The starting design is a 121-residue nanobody modelled against an IraD/Gp25-like domain-containing protein from Actinomycetota. It lies across the target's strands and a neighbouring helix, using all three CDR loops and part of its framework. All structures and outcomes here are computed, not measured by experiment.

Target sequence: MTEDEFIGRGWAFPFDVTSNGTIATVGGVRKVEQAMTLVLSTYPGERPFRPAFGAKLRDFVFEGATPVVFAQIQREVHDSLAMWEPRVTVRDVFVHPDEHQENLLNIDITYLVKGENDPRNLVHPFYTIPDEGDY

Starting nanobody: EVQLVESGGGVVQPGGSLRLSCAASGFIDSIQIMYWYRQAAGIERELIASIYSNGRTFYVDSVKGRFTISRDNSENTMYLQMNSLRAEDTGLYYCAARVRLRGSDVFLRYWGQGTLVTVSS

Backbone model:
Amino acid sequence: MTEDEFIGRGWAFPFDVTSNGTIATVGGVRKVEQAMTLVLSTYPGERPFRPAFGAKLRDFVFEGATPVVFAQIQREVHDSLAMWEPRVTVRDVFVHPDEHQENLLNIDITYLVKGENDPRNLVHPFYTIPDEGDY
Amino acid sequence: EVQLVESGGGVVQPGGSLRLSCAASGFIDSIQIMYWYRQAAGIERELIASIYSNGRTFYVDSVKGRFTISRDNSENTMYLQMNSLRAEDTGLYYCAARVRLRGSDVFLRYWGQGTLVTVSS
């Protein structure tokens, strides 16, 4: 059995068995956002029992701040969350340079918890590594 | 709701200049970021410039040095000064903004309808 087969049947975890299984509570939303952050912070292959889990965001750490790169990051984030966090519907993913820090991209995620109508924001920071001109 | 209205598009010769405006209206608490996107025929809409409420700007390489984005926070209005225009600058120019409405906890991204810029000899 592979990690892909296990994941394909649903969650390996992380439903909190002691919660009521809904996300309506503040604690439930926080756990969903932690799970979303875990997806985005994990490179595929880093989890031995779930090698497909994660997002390939680190492929972009040396890339320039270009519209093509922003679109690729947005697509990767959207697809990874759609795959690995089924409790939410991702409404928008927007990548933009940070207001203050030169090598920081902010990934603004607008999402809905399934069964709720109110949109929510999650901001995921993504640090890039400057190219040769910024040693 | 939020409405973004672009204006200032038109026909100009290569090397010419245009100034675009985007005015935001509605029950707005704050506008974190405003953006200009460009869409040429047959191409996906591309970000070209953005500006934060504190004046920090971003430009893509193809417009650096030719385009200047600015913002009047008291009027919720953004501008794009386009100089040294080229044929490849032809397209539909969209305003967008990341807005929090009064009484809301969230920012959402809103879009204008676009204003056409044609650069031809």

Residues are numbered sequentially along each chain, not by an antibody scheme. In CDR1, I33 and Y35 rest on target H96 and F94. CDR2 hydrogen-bonds to the target stretch from H96 to H100 and sets F58 against a nonpolar patch, beside framework residues L47 and V60. CDR3 covers target P119 to N121, while its R98 and R109 form salt bridges with target D108 and D92. Each trial makes one swap in the reference, the best design so far, which at first is this nanobody.

Trial 1 makes the swap L108V in CDR3, where the leucine lies against target P119. The variant is predicted to bind far worse. It cannot be placed reliably on the target, so its contacts are unknown. Valine is shorter and branches next to the backbone, which may both limit its reach and strain the loop.

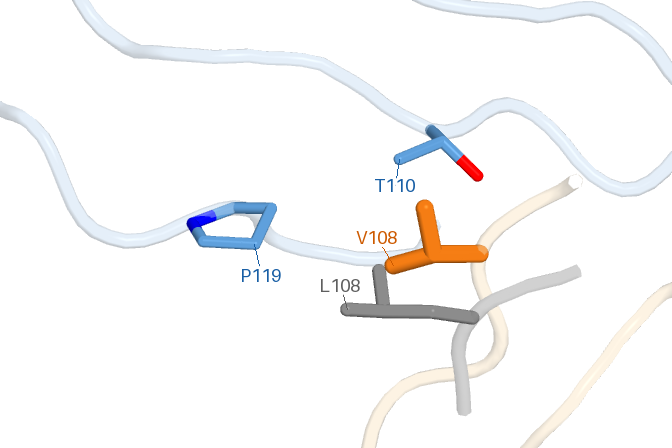
L108V, with the old side chain in gray, the new one in orange, and target T110 and P119 in blue. Throughout, dashed lines are the polar contacts of just the one model drawn; a bond that most other predictions lack is treated as absent in the text.

Trial 2 tests R98N, replacing the CDR3 arginine that leans on target D108 and pairs with its charge. The result is a poorer predicted binder. Asparagine still hydrogen-bonds to the aspartate, but a short, neutral amide probably cannot make up for the lost salt bridge and packing.

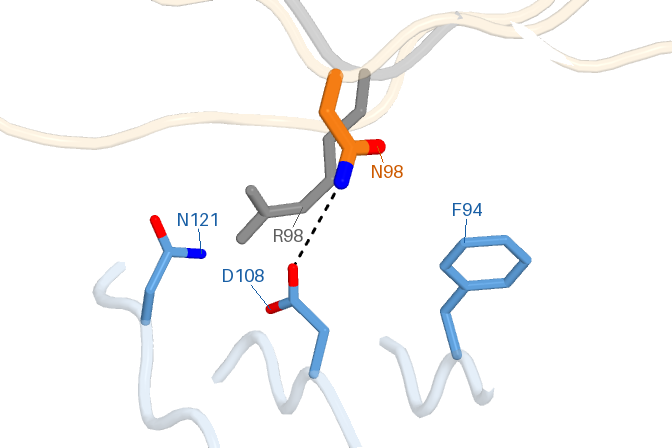
R98N beside target F94, D108 and N121.

In trial 3, L108G removes the side chain that meets target P119. This design is predicted to bind worse. Glycine makes no lasting contact, and binder R56 loses its hydrogen bond to the backbone of target D98. Lost nonpolar contact is a likely cause, although the penalty is smaller than with valine, so side-chain length cannot be the whole explanation.

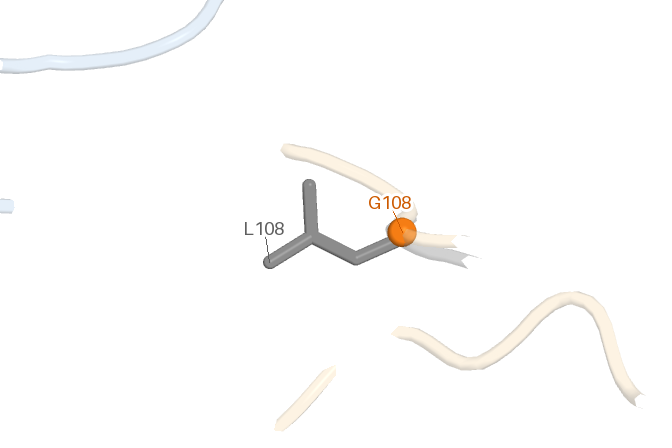
L108G, with the old binder laid onto the new pose and no target residue near enough to draw.

Trial 4 introduces R109N in CDR3, where the arginine forms a salt bridge with target D92 and rests on target F94. The variant is a better predicted binder and becomes the reference. Asparagine gives up the salt bridge, stays against F94 and hydrogen-bonds to target D108. Elsewhere, binder Y35 gains contact with target H96, and binder A96 with target F94. Target N121 now hydrogen-bonds to binder R98 instead of the backbone of binder F107. The shorter side chain may let the nanobody settle more snugly on the strands.

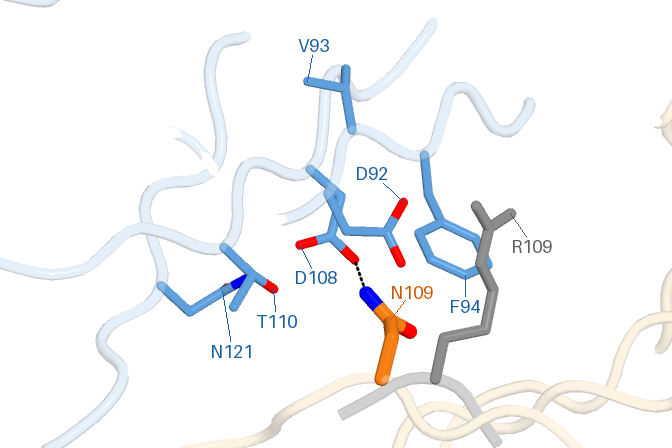
R109N among target D92, F94, D108 and N121.

Trial 5 applies R98K to the arginine that now both pairs with target D108 and hydrogen-bonds to target N121. The design is predicted to bind better, and the swap joins R109N in the reference. Lysine keeps the packing and salt bridge at the aspartate, though not the bond to N121. Binder L108 gains contact with target R120, while binder R56 loses its bonds to the backbone of target D98 and E99. A plausible reading is that lysine supplies the useful charge with a smaller tip that is easier to accommodate.

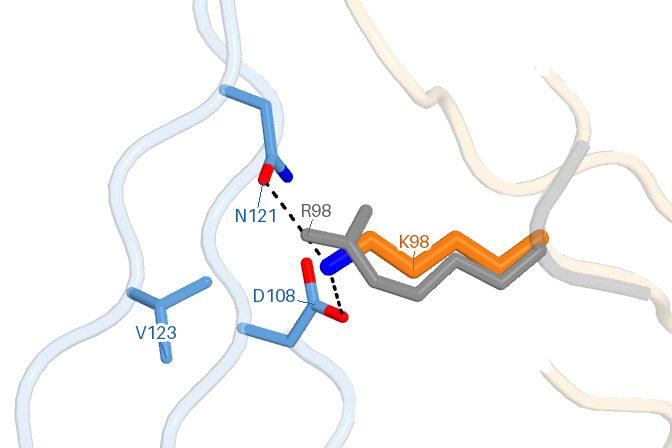
R98K with target D108, N121 and V123.

Trial 6, A96W, enlarges a residue at the base of CDR3 whose methyl group touches target F94. It gives a far poorer predicted binder, with no dependable placement on the target. Since even alanine reaches the phenylalanine, there is probably too little room for an indole ring.

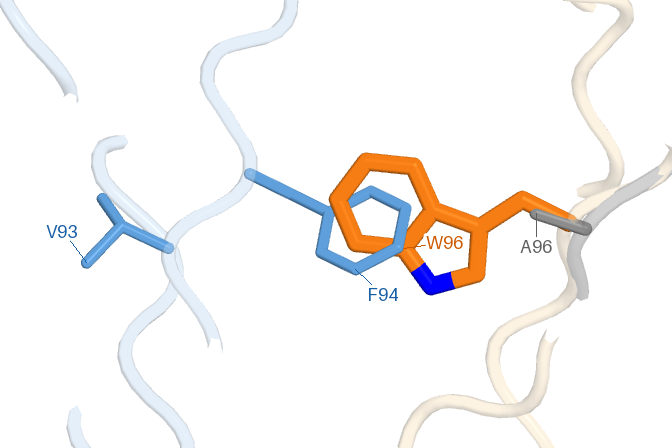
A96W near target V93 and F94, with the variant laid onto the earlier design's pose.

Trial 7 moves to CDR2 with Y52W. The tyrosine hydrogen-bonds to target H96 and the backbone of target P97, and lies against target E99. The variant is predicted to bind much worse, and its position on the target is uncertain. Tryptophan is bulkier and lacks the hydroxyl, which can both donate and accept hydrogen bonds, so it presumably cannot reproduce this arrangement.

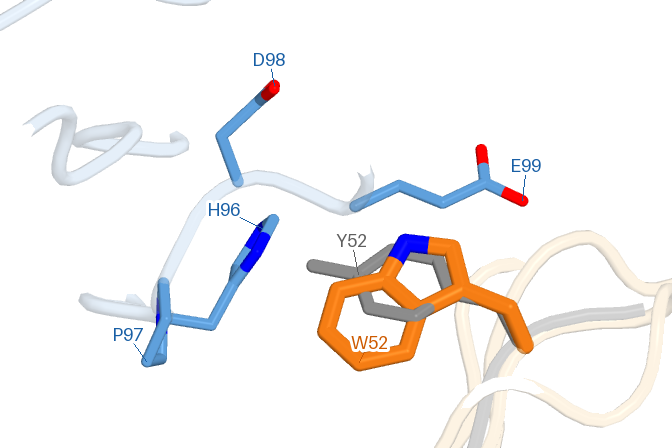
Y52W superimposed on the earlier design's pose, beside target H96, P97, D98 and E99.

In trial 8, N54Y replaces a CDR2 asparagine that hydrogen-bonds to target E99. This is a much poorer predicted binder. The nanobody adopts a different pose, with the tyrosine against target F94 and H96 and hydrogen-bonded to target D108. Those contacts belong to another arrangement and are not additions to the old interface. The shift suggests that the long aromatic side chain fits poorly beside the target loop.

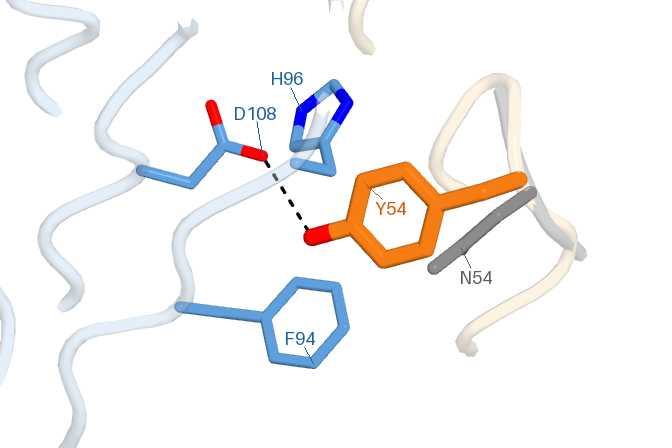
N54Y with target F94, H96 and D108, the old binder laid onto the new pose.

Trial 9 tests N54H, changing the same partner of target E99. The variant is predicted to bind about as well as the reference, which stays as it is. Histidine only grazes E99, but binder R56 regains a hydrogen bond to that residue's backbone. The loss and the gain may roughly cancel.

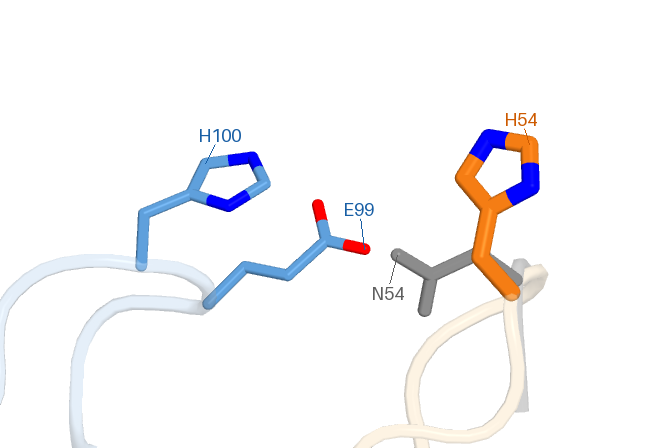
N54H next to target E99 and H100.

Trial 10 makes the swap F58L in CDR2, where the ring spans target A65, F70 and P97. The design is predicted to bind far worse. Of these, leucine reaches only P97. Binder I33 also leaves target H96, while binder L47 comes into contact with it. Being nonpolar is apparently not enough here, and the patch seems to need the breadth of a flat ring.

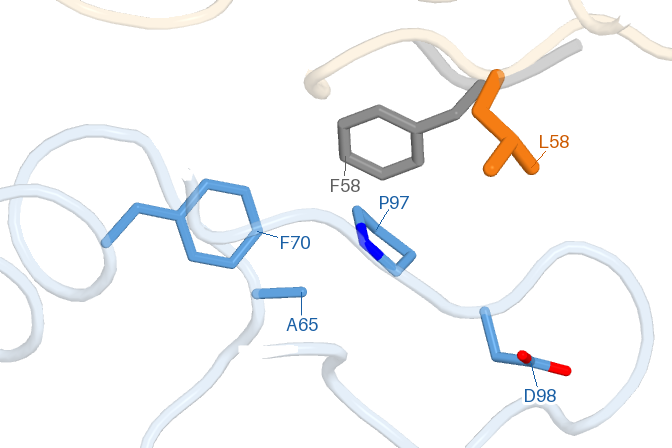
F58L facing target A65, F70, P97 and D98.

Trial 11, I33Q, alters the CDR1 isoleucine that sits against target H96. The outcome is a far poorer predicted binder, for which no trustworthy complex emerges. Flexible, polar glutamine is probably a poor substitute for a compact hydrocarbon against the histidine ring, since burying an amide is costly unless it finds hydrogen-bond partners.

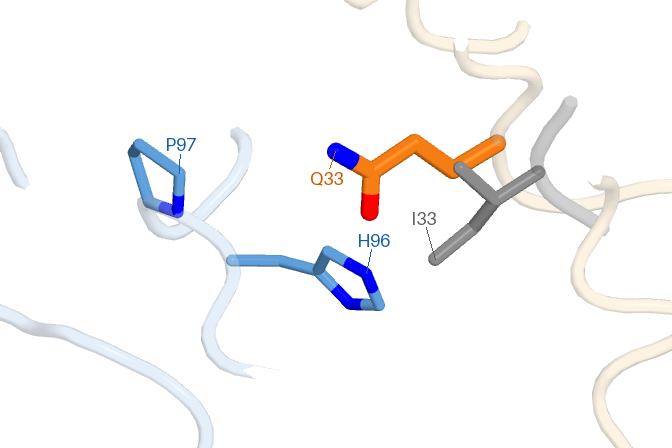
I33Q beside target H96 and P97.

Trial 12 introduces L108N at the leucine that now touches both P119 and R120 of the target. The variant is predicted to bind much worse. Asparagine holds no consistent contact, although binder R56 recovers its bond to the backbone of target E99. Asparagine branches at the same point as leucine, so the result suggests that leucine's nonpolar surface matters as well as its shape.

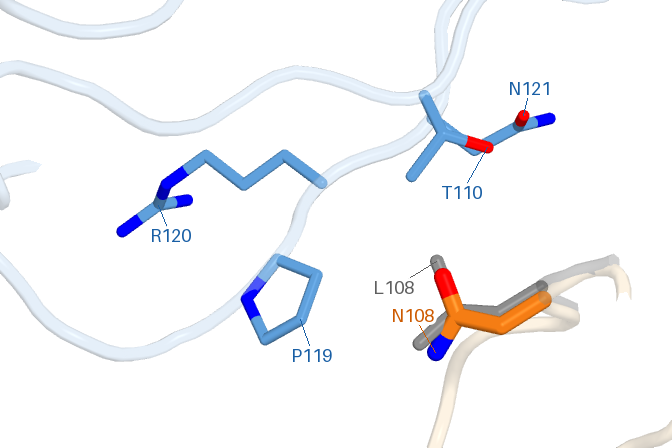
L108N with target T110, P119, R120 and N121.

In trial 13, N109V replaces the asparagine that rests on target F94 and hydrogen-bonds to target D108. This is a far poorer predicted binder, and its docking is too uncertain to interpret. Valine's side chain cannot form that hydrogen bond, and it may leave the aspartate partly buried against a nonpolar group.

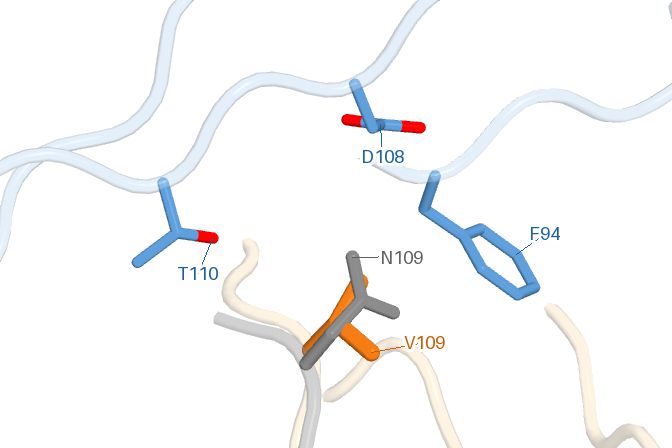
N109V near target F94, D108 and T110.

Trial 14 applies K98Y to the lysine paired with target D108. The design is predicted to bind far worse, and no clear binding mode is found. Tyrosine removes the positive charge and adds a rigid ring, which together may explain a heavier penalty than asparagine incurs in trial 2.

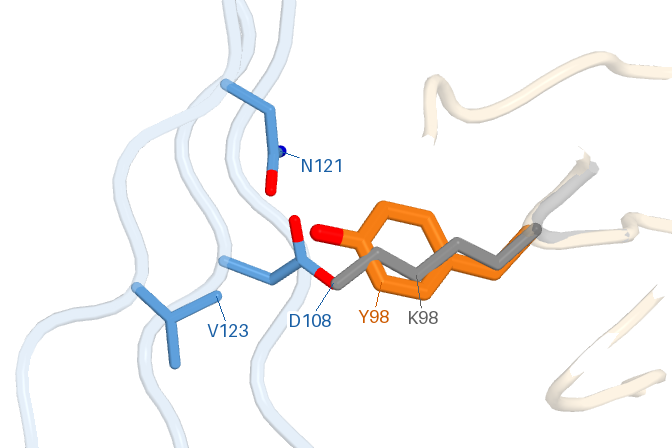
K98Y placed on the earlier design's pose, with target D108, N121 and V123.

Trial 15 tests N54S at the asparagine hydrogen-bonded to target E99. The variant is a better predicted binder and becomes the reference. Serine keeps that bond, and binder R56 regains its own to the backbone of E99. Asparagine allows only the first of these and histidine only the second, so serine may be small enough to permit both.

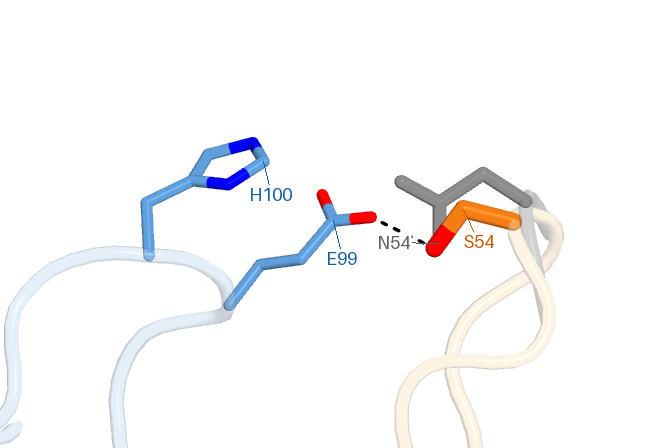
N54S alongside target E99 and H100.

The best design of the series is N54S+R98K+R109N, which is predicted to bind far better than the starting nanobody.

Final sequence: EVQLVESGGGVVQPGGSLRLSCAASGFIDSIQIMYWYRQAAGIERELIASIYSSGRTFYVDSVKGRFTISRDNSENTMYLQMNSLRAEDTGLYYCAAKVRLRGSDVFLNYWGQGTLVTVSS

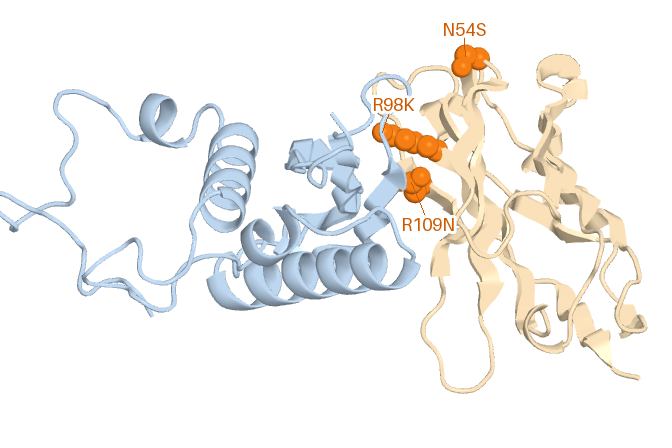
The whole final complex, with the target in pale blue, the binder in pale orange and the side chains of N54S+R98K+R109N as orange spheres.

Against this target, the predictions favor a closely fitted nonpolar centre. Binder I33 and Y35 cover target H96, while binder Y35, Y37, A96 and W111 surround target F94. Binder F58 spans target A65, F70 and P97, with L47 and V60 of the framework on the adjoining helix. Framework E44 also pairs with target R75, though no trial tests its contribution. The swaps support keeping a compact hydrophobic residue at binder position 33, a small one at 96, an aromatic ring at 58, and leucine at 108 against target P119 and R120.

Around that centre, the predictions favor polar side chains sized to their partners. Target D108 is best served by lysine at binder position 98 and asparagine at 109. The target stretch from H96 to E99 suits tyrosine at binder position 52 and a small hydrogen-bond donor, best of all serine, at 54. The changes to avoid in the binder are large rings at 54, 96 or 98, tryptophan at 52, polar residues at 33 or 108, shorter side chains at 58 or 108, and loss of either the charge at 98 or the hydrogen-bonding group at 109.